Q: How can a nanobody grip a surface that is greasy and charged at once? The target, UPF0235 protein DCL60_01710 from Armatimonadota bacterium, offers Val10, Leu12, Trp28, Leu68 and Ile77 on its strands and Leu88 on a helix, but Lys11, Lys13 and Arg89 put positive charge among them. A binder has to cover the grease without leaving those charges unanswered.

Target sequence: MVVSGMSDSVKLKVRVNPRSSVNRVTGWQGGTLSVKLTAPPVEGAANKACIEFLAKVLGVKKSQLVLLSGTTSREKIFQVDGLSHEELRRRINSAC

Starting nanobody: QVQLVESGGGLVQAGGSLRLSCAASGNVFSDKLVGWYRQTPGSQRELVATIFDSNSNYAGNTNYVDSVKGRFTISGDNAKNTVYLQMSSLKPEDTAVYYCNLSSVVPPTRDYYDYWGQGTQVTVSS

The predicted pose of the binder on its target:
């Protein structure tokens, strides 16, 4: 029986600021990670760009990120597979 | 400490309906992500639907996978500490164990948690 996704999954809330000059993690605002993306605020483009950028920042594959909430919203919640919450926080803080 | 109990599963014929319930022990659904997931033997757990309750406001904060859109509805009742999954137009491929998940998001704060129920079986016969 495979249960690996349960023990190694965490949820990350992100606020996306599209049409920025760069892709960048700008920091935490309460429990929400603020990011800038160059992608336009078109649903598919912004979601794809957000996944690609977060995968790079976190050092995970795109397949380890699942959009759980916020398909049409600037506030998105992702499931991140393969990292503990402490390790995810560490990697994010290194990118700030 | 939070315990989640799923109920409402069972055997139903294709085209039928079921309502799953996820009841929490304690006052926990505000500002939390609740998800329904399902799993068949030999597969990983897959997302079905989510709801995020921002300060007792459920409106506009739902998400569904494409395979269940228009057939399943997730909703919540904070007074009962319960989240529901209304399943309609059920198909044999919906057969699975359904799990409820309650999670905070990863914050800089100390109040992170991630709870799973024990699951409830849904079987859809053709």
């Amino acid at each position: 029986m495979v249960v690996s996704g349960m023990s190694d999954s965490v949820k990350l809330k992100v606020r996306v600021n599209p049409r920025s000059s760069v892709n960048r993690v700008t920091g935490w605002q309460g429990g929400t990670l603020s990011v800038k993306l160059t992608a336009p605020p078109v649903e598919g483009a912004a979601n794809k760009a957000c996944i690609e950028f977060l995968a790079k920042v976190l050092g995970v594959k795109k397949s380890q990120l699942v959009l759980l909430s916020g398909t049409t919203s600037r506030e998105k919640i992702f499931q991140v597979d393969g990292l503990s919450h402490e390790e995810l926080r560490r990697r994010i803080n290194s990118a700030c | 400490q939070v315990q989640l109990v799923e109920s409402g599963g069972g055997l139903v014929q294709a085209g039928g309906s079921l309502r799953l319930s996820c009841a929490a022990s304690g006052n926990v659904f505000s500002d939390k992500l609740v998800g329904w997931y399902r799993q068949t033997p030999g597969s990983q757990r897959e997302l079905v639907a989510t709801i995020f309750d921002s300060n007792s406001n459920y409106a506009g904060n739902t998400n569904y996978v494409d395979s269940v859109k228009g057939r399943f509805t997730i909703s919540g009742d904070n007074a009962k500490n319960t989240v529901y999954l209304q399943m309609s137009s059920l198909k044999p491929e919906d057969t699975a164990v359904y799990y409820c998940n309650l999670s905070s998001v990863v914050p800089p704060t100390r109040d992170y948690y991630d709870y799973w129920g024990q699951g409830t079986q849904v079987t859809v016969s053709s």

A: Residues are numbered sequentially along each chain, not by an antibody scheme. Structures and binding effects alike are computed here; none of them is an experimental finding.

Q: Take the triple mutant Thr50→Ile/Ser103→Arg/Val106→Ala, made on the start. Thr50, in CDR2, uses its side chain to hydrogen-bond to the backbone of the target's Leu68, and also packs there. Ser103 and Val106, in CDR3, lie against the target's Lys11; Val106 also touches His85 and pairs backbone to backbone with Lys11. What follows?

A: The mutant is far less likely to bind, by the model, so the start remains the best design so far. No reliable placement emerges, so there are no new contacts to read. Arginine would bring positive charge towards Lys11, a likely problem, but the three substitutions can't be separated.

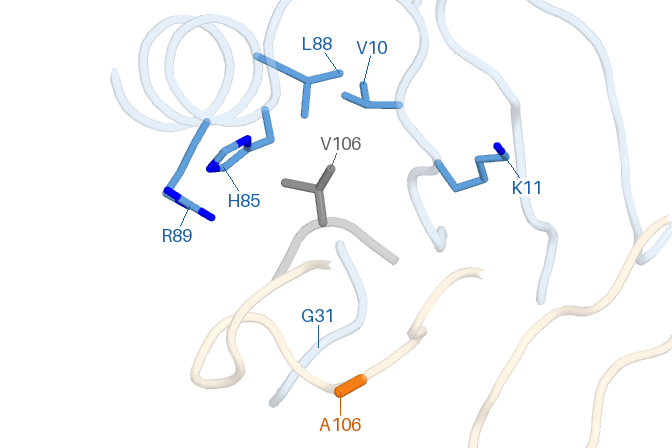
Val106→Ala, laid onto the earlier design's pose, near the target's Val10, Lys11, His85, Leu88 and Arg89; the old side chain is gray, the new one orange and the target's residues blue. Only one of the repeated predictions is pictured each time, with dashes for its possible hydrogen bonds; a bond that most other predictions lack is treated as absent in the text.

Q: Now Ser103→Asp/Tyr112→Trp/Asp114→Asn, again on the start. All three sit in CDR3: Ser103 rests on the target's Lys11, Tyr112 on its Val10 and His85, and Asp114 has only glancing contact near Lys11.

A: Little change is expected, and the start is kept. Asp103 forms a salt bridge with Lys11, and Trp112 hydrogen-bonds to His85 but leaves Val10. Asn114 holds nothing steadily, and the whole binder shifts. Perhaps the new charge pairing is offset by contacts lost elsewhere, such as Pro108 against the target's Gly30.

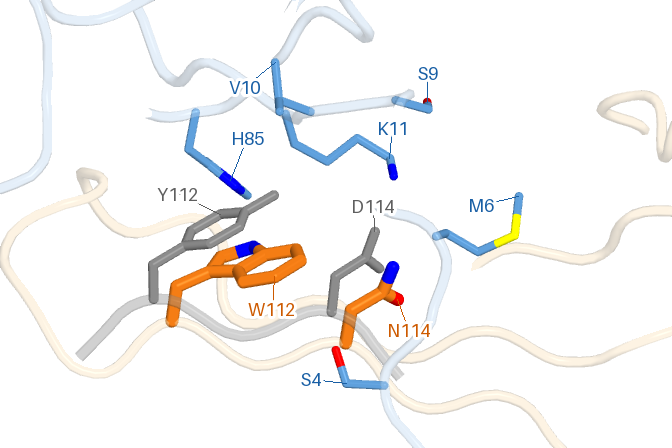
Tyr112→Trp and Asp114→Asn beside the target's Met6, Ser9, Val10, Lys11 and His85.

Q: What of Thr50→Leu alone, which removes the side chain that bonds to the backbone of the target's Leu68?

A: This mutant is predicted to be about as likely to bind as the start, which stays in place. Leu50 still covers Leu68 but without the hydrogen bond, while the binder's Leu33, Leu47 and Asn63 lose their packing there. Leucine's extra greasy surface may roughly repay those losses.

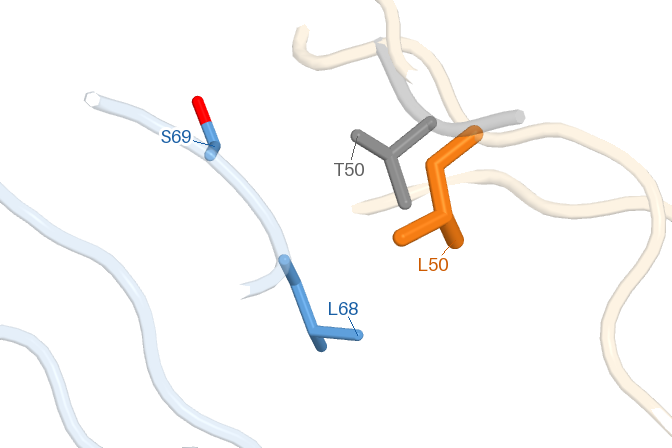
Thr50→Leu at the target's Leu68 and Ser69.

Q: Leu33→Lys is another single substitution on the start. Leu33, in CDR1, is buried against the target's Lys11, Leu68 and Ile77.

A: It is expected to hurt badly, and it is dropped. The model finds no dependable pose. A likely reason is charge: lysine puts a positive group where the target offers grease and a lysine of its own.

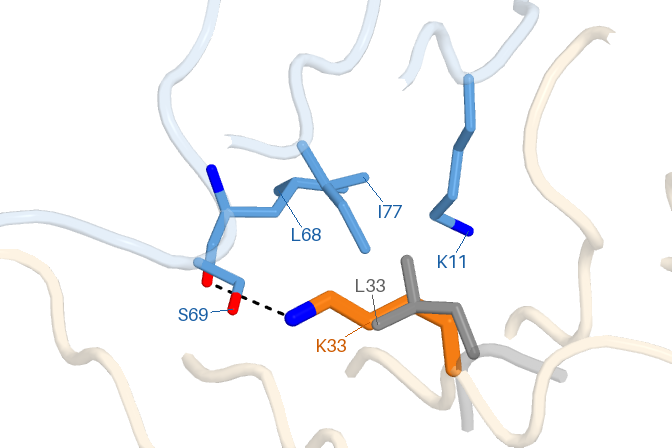
Leu33→Lys near the target's Lys11, Leu68, Ser69 and Ile77.

Q: And Leu33→Asn/Tyr112→Asn/Asp114→Ile on the start? This touches the same greasy contact of Leu33, Tyr112's packing on the target's Val10 and His85, and the loosely placed Asp114.

A: By the model, this mutant is far less likely to bind, and the start holds. Again no trustworthy pose appears. Two large side chains give way to small polar ones, which probably suit the greasy patches poorly, though the shares of blame are unknown.

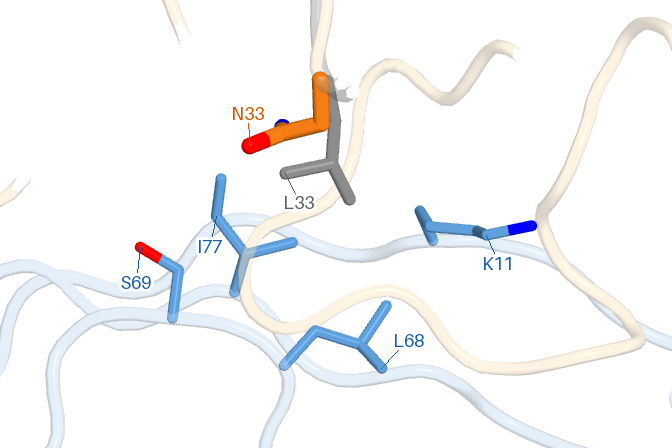
Leu33→Asn, laid onto the earlier design's pose, at the target's Lys11, Leu68, Ser69 and Ile77.

Q: Next, Ser54→Gly/Val105→Gly/Asp114→Glu on the start. Ser54, in CDR2, has no steady contact. Val105, in CDR3, covers the target's Lys11, Lys13 and Ile77. Asp114 is still peripheral.

A: This one is expected to hurt, though less drastically, and the start is retained. The pose is too uncertain to interpret. Glycine at 105 has no side chain to cover Ile77, a plausible cause that this trio can't prove.

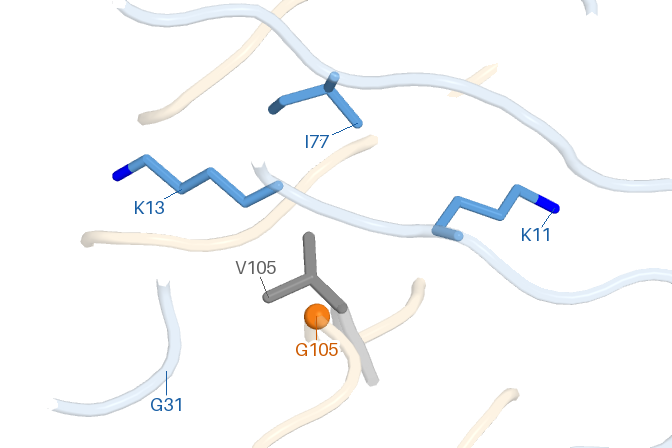
Val105→Gly facing the target's Lys11, Lys13, Gly31 and Ile77.

Q: Consider Pro107→Thr alone on the start. Pro107, in CDR3, has only light contact with the target's Trp28, Gly31 and Arg89.

A: The mutant is far more likely to bind, by the model, and becomes the best design so far. Thr107 packs against Gly31, and its backbone hydrogen-bonds to Arg89, although Pro108 loses its contact with Gly30. Proline's backbone has fewer hydrogen-bonding options than threonine's, which may explain part of the gain.

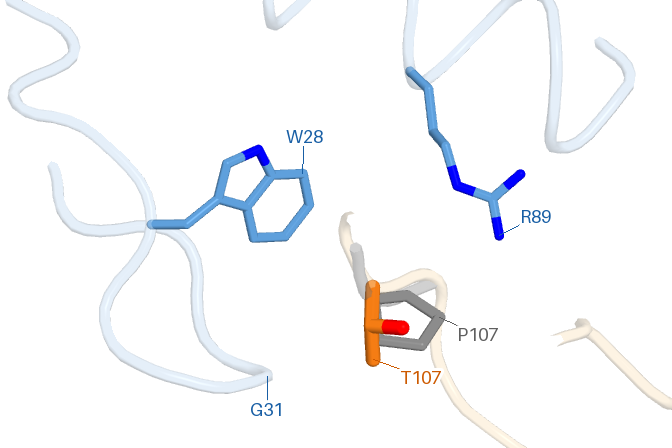
Pro107→Thr near the target's Trp28, Gly31 and Arg89.

Q: With Thr107 in place, try Thr50→Ile/Ser104→Lys/Thr107→Ala. Thr50 bonds to the backbone of the target's Leu68, Ser104 grazes Lys11, and Thr107 has the contacts just described.

A: A large loss is predicted, so the Thr107 design stays. Ile50 packs on Leu68 without the hydrogen bond, Lys104 finds no steady partner, and Ala107 loses both its packing and its backbone bond. The binder's Arg110 also ends up close to the target's Arg89. Fewer polar contacts and that like-charge pairing may both contribute.

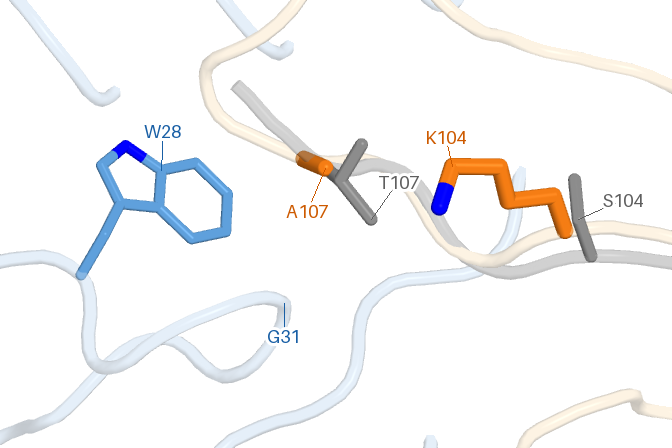
Ser104→Lys and Thr107→Ala near the target's Trp28 and Gly31.

Q: On the same design, Asn101→Glu/Ser103→Gly/Val106→Phe changes three CDR3 residues. Asn101 hydrogen-bonds to the target's Lys11, Ser103 packs there, and Val106 now covers Val10, His85 and Leu88 while keeping its backbone pairing with Lys11.

A: The model makes this mutant far less likely to bind, and it isn't carried forward. Yet Glu101 gains a salt bridge with Lys11, and Phe106 reaches further, to Trp28 and Arg89. Gly103 mostly lets go of Lys11, and Thr107 loses its backbone bond to Arg89. These contacts don't fully explain so large a drop.

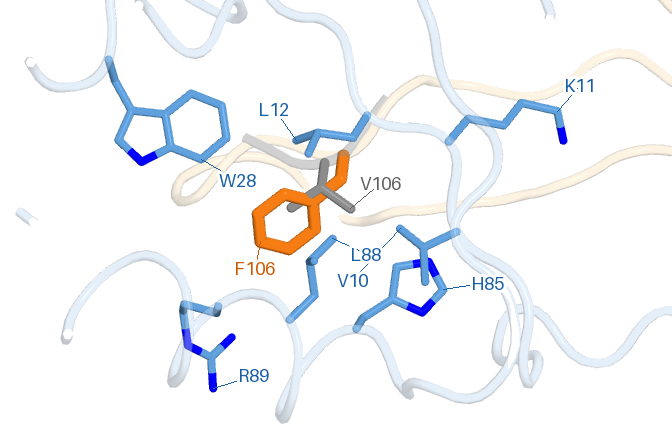
Val106→Phe among the target's Val10, Lys11, Trp28, His85, Leu88 and Arg89.

Q: How about Thr50→Ile/Ser103→Arg/Arg110→Leu, still on the Thr107 design? Thr50 and Ser103 keep their contacts with the target's Leu68 and Lys11, and Arg110 lightly touches Gly31 and Arg89.

A: It is expected to hurt severely, leaving the best design so far unchanged. The pose can't be relied on, so the contacts offer no explanation. Arginine at 103, facing Lys11, is again a suspect on grounds of charge, but not an isolated one.

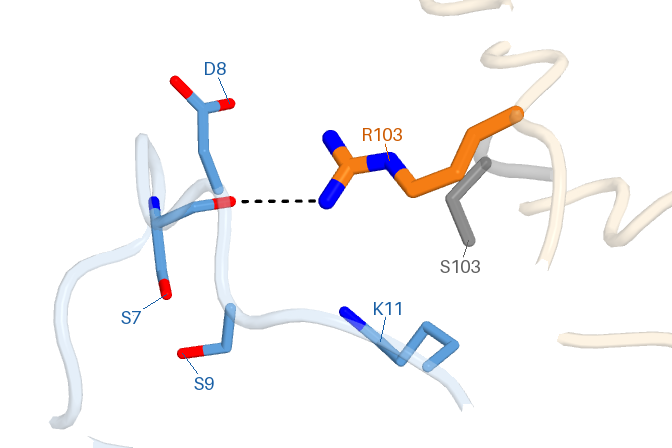
Ser103→Arg near the target's Ser7, Asp8, Ser9 and Lys11.

Q: Then Thr50→Ile/Asn101→Trp/Thr107→Ile, on that design. The old side chains at 50 and 101 hydrogen-bond to the backbone of the target's Leu68 and to Lys11, while Thr107 packs on Gly31 and bonds to Arg89 through its backbone.

A: Binding is predicted to be far less likely, and the Thr107 design survives. Ile50, Trp101 and Ile107 still pack on Leu68, Lys11 and Gly31, but all three hydrogen bonds disappear. The binder shifts, and Asp114 loses a salt bridge with Lys11. Greasy contact apparently doesn't make up for the lost polar ones.

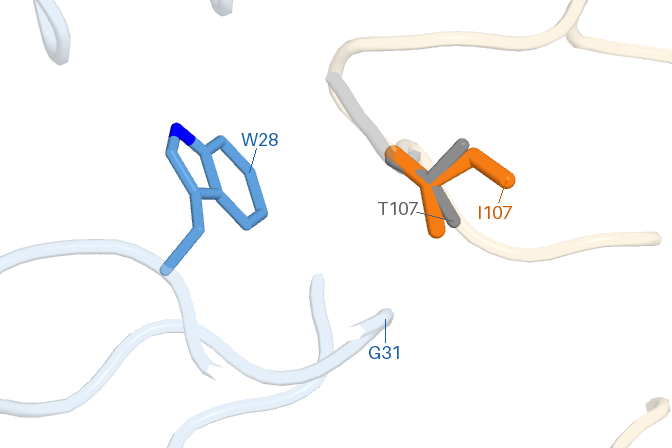
Thr107→Ile at the target's Trp28 and Gly31.

Q: Tyr112→Phe removes a single hydroxyl from the Thr107 design. Tyr112 packs on the target's Val10 and His85, and its side chain hydrogen-bonds to the backbone of Lys11.

A: Small as it is, the substitution is expected to hurt greatly, and Tyr112 stays. Phe112 keeps only His85. Contacts from Asn101 and Asp114 to Lys11 vanish as well, despite a new backbone bond from Thr109 to Arg89. In this setting, losing the hydroxyl's polar contact is the likely trigger.

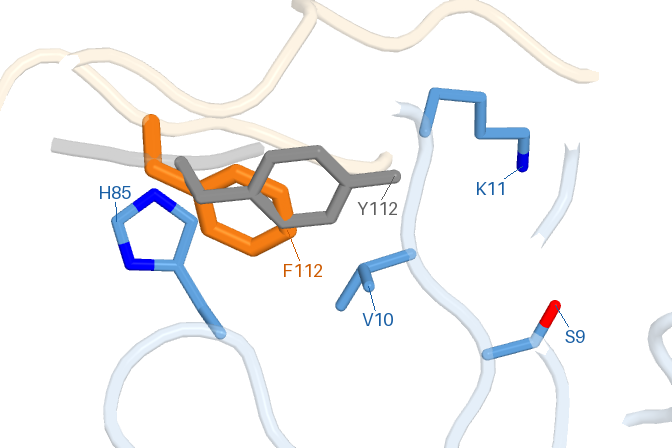
Tyr112→Phe by the target's Ser9, Val10, Lys11 and His85.

Q: What does Asp114→Arg do to the Thr107 design, where Asp114 forms a salt bridge with the target's Lys11?

A: The mutant is less likely to bind, by the model, and is set aside. Arg114 hydrogen-bonds to the backbone of Ser9 instead. The probable cost is electrostatic: a charge that attracts Lys11 is replaced by one that repels it.

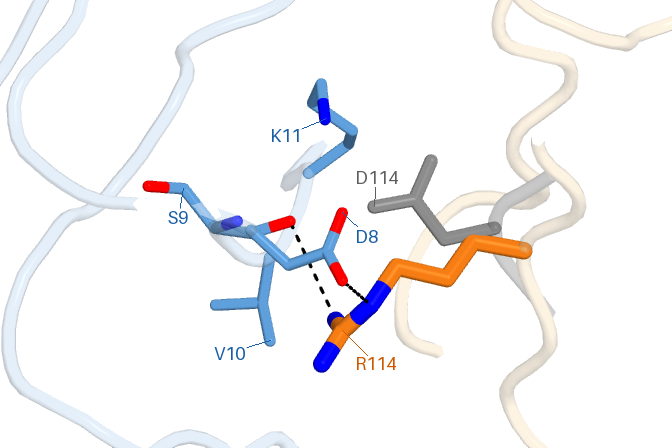
Asp114→Arg near the target's Asp8, Ser9, Val10 and Lys11.

Q: Thr50→Leu/Thr107→Ser/Asp114→Ser, on the same design, alters the hydrogen bond to the backbone of the target's Leu68, the contacts with Gly31 and Arg89, and the salt bridge with Lys11.

A: No real difference is predicted, so the Thr107 design is kept. Leu50 still packs on Leu68, and Ser107 keeps the backbone bond to Arg89 but not the packing on Gly31. Ser114 touches nothing steadily. Why these losses cost so little isn't clear from the contacts.

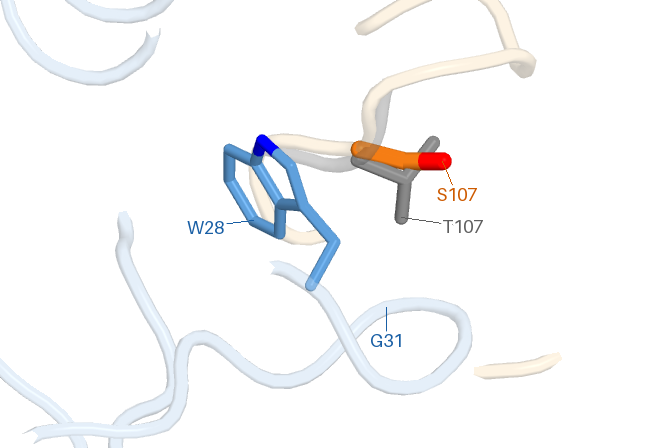
Thr107→Ser at the target's Trp28 and Gly31.

Q: Now Ser54→Ala/Val105→Leu/Asp114→Glu on the Thr107 design. Ser54 has no steady contact, Val105 covers the target's Lys11, Lys13 and Ile77, and Asp114 holds Lys11 by a salt bridge.

A: This mutant is expected to help and becomes the best design so far. Leu105 covers the same three residues, Glu114 preserves the salt bridge, and Ala54 remains out of contact. Leucine's larger greasy surface may be the source, but the three substitutions arrive together.

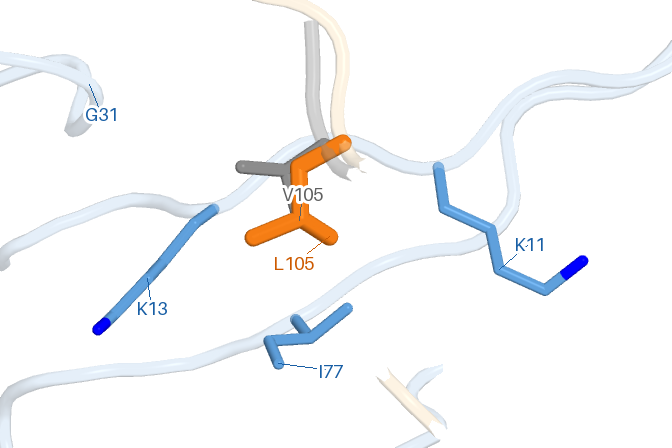
Val105→Leu over the target's Lys11, Lys13, Gly31 and Ile77.

Q: Building on that, Leu105→Phe/Val106→Leu/Tyr112→Pro. Leu105 covers the target's Lys11, Lys13 and Ile77; Val106 packs on Val10, His85 and Leu88; Tyr112 touches Val10, Lys11 and His85 and bonds to the backbone of Lys11.

A: The model again makes binding more likely, so this trio is carried forward. Phe105 holds the same three residues, Leu106 reaches Leu12 and Arg89 as well as His85 and Leu88, and Pro112 keeps only His85. Elsewhere, Asp31 forms a salt bridge with Lys13, Ser103 hydrogen-bonds to Lys11, and Pro108's backbone bonds to Arg89. The wider network may outweigh the loss of Tyr112's bond.

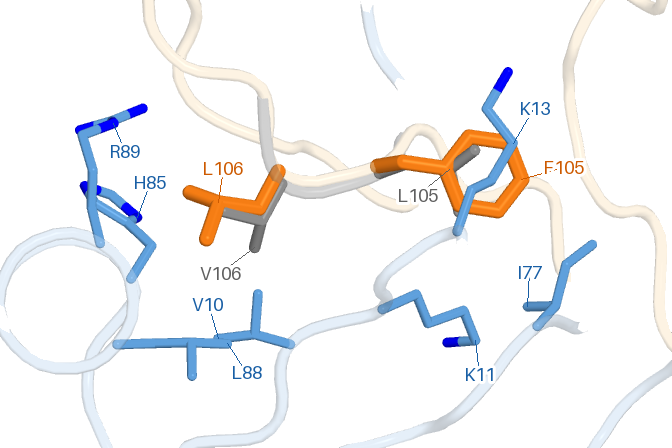
Leu105→Phe and Val106→Leu among the target's Lys11, Lys13, Ile77, His85, Leu88 and Arg89.

Q: Leu33→Thr, alone on this new best, revisits the CDR1 residue that packs on the target's Lys11, Leu68 and Ile77.

A: It is expected to hurt, and Leu33 remains. Thr33 makes only slight contact with those residues. Asn63 loses its hydrogen bonds to Thr71 and the backbone of Leu68, though Tyr37 and Gly60 gain others. Threonine is smaller and more polar, probably a poor match for this greasy pocket.

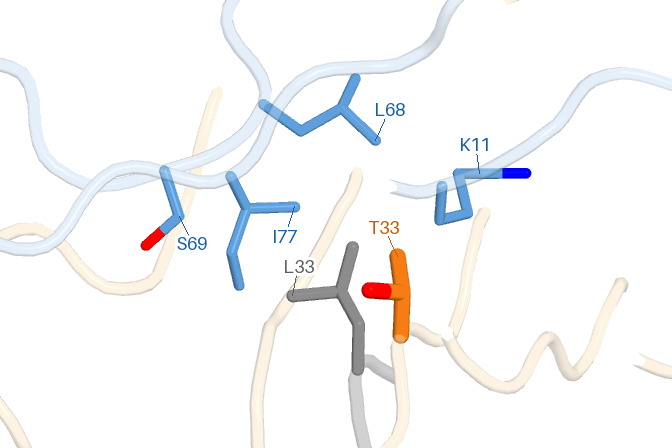
Leu33→Thr at the target's Lys11, Leu68, Ser69 and Ile77.

Q: Ser103→Asp/Phe105→Gly/Asp111→Pro is made on the same best. Ser103 bonds to the target's Lys11, Phe105 covers Lys11, Lys13 and Ile77, and Asp111 packs on His85 with a salt bridge to Arg89.

A: A steep loss is predicted, and the mutant goes no further. Asp103 gains a salt bridge with Lys11, but Gly105 only brushes Lys11, and Pro111 keeps His85 without the charge pairing to Arg89. Asp31 also loses Lys13. The missing aromatic cover and missing charge are both reasonable suspects.

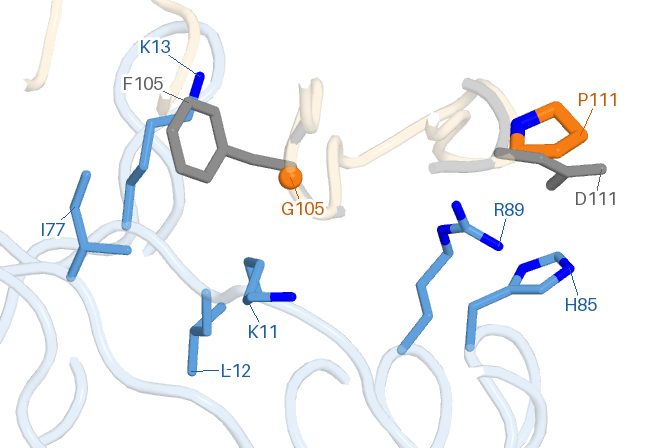
Phe105→Gly and Asp111→Pro near the target's Lys11, Lys13, Ile77, His85 and Arg89.

Q: And Leu106→Phe/Pro108→Trp/Asp111→Asn on that best? Leu106 packs on the target's Leu12, His85, Leu88 and Arg89, Pro108 sits on Trp28 with a backbone bond to Arg89, and Asp111 has its salt bridge there.

A: The mutant is less likely to bind, by the model, so the best design so far stands. Phe106 touches more residues, including Val10, Trp28 and Ile92, and Trp108 keeps Pro108's contacts. Asn111 swaps the salt bridge for a hydrogen bond, and Arg110 loses its backbone bond to Arg89. Weaker charge pairing with Arg89 may matter more than the added packing.

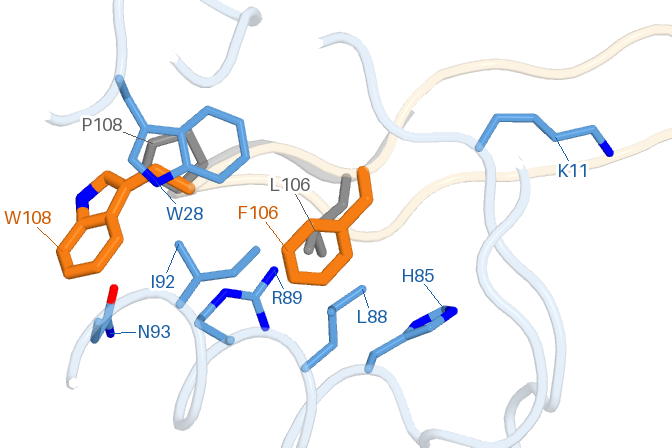
Leu106→Phe and Pro108→Trp near the target's Trp28, His85, Leu88, Arg89 and Ile92.

Q: Which design comes out on top, and how does it differ from the start?

A: It is the one carrying Ser54→Ala, Val105→Phe, Val106→Leu, Pro107→Thr, Tyr112→Pro and Asp114→Glu, and it is predicted to be far more likely to bind than the start.

Final sequence: QVQLVESGGGLVQAGGSLRLSCAASGNVFSDKLVGWYRQTPGSQRELVATIFDANSNYAGNTNYVDSVKGRFTISGDNAKNTVYLQMSSLKPEDTAVYYCNLSSFLTPTRDPYEYWGQGTQVTVSS

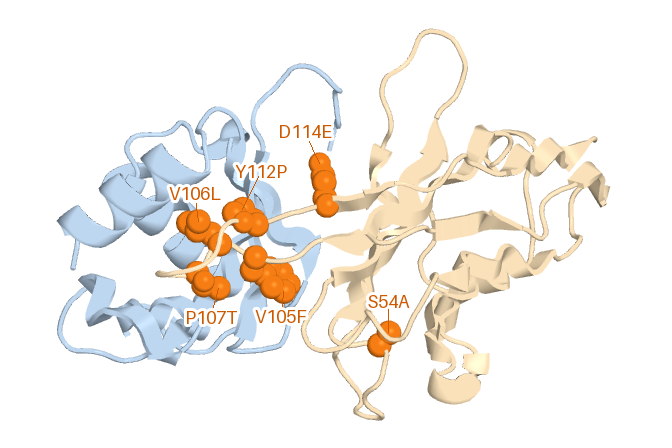
The whole final complex, with the target pale blue, the binder pale orange and the side chains that differ from the start as orange spheres.

Q: What, then, does this target want from a binder?

A: The predictions favor grease over grease and negative charge near the lysines and arginine. Position 33 should stay leucine, against Lys11, Leu68 and Ile77: lysine and threonine each hurt on their own. Position 105 favors a large greasy side chain over Lys11, Lys13 and Ile77; leucine and then phenylalanine came with gains, glycine with losses, always in company. At 106, leucine is the best found, while alanine and phenylalanine appeared only in losing combinations.

Thr107 has the clearest support, since it helped greatly alone; serine was tolerated in a combination, but alanine and isoleucine were not. At 50, threonine and leucine look equivalent, and isoleucine appeared only in poor mutants. An acid at 114 suits Lys11 and arginine there hurts, though neutral residues sometimes passed. Asp111 probably earns its place opposite Arg89, and Ser103 is best not made arginine. Position 112 depends on its surroundings: phenylalanine hurt when it alone replaced tyrosine, yet proline came with a gain beside Phe105 and Leu106. The things to avoid are positive charge facing Lys11, small or polar residues in the greasy patches, and the assumption that more contacts mean better predicted binding.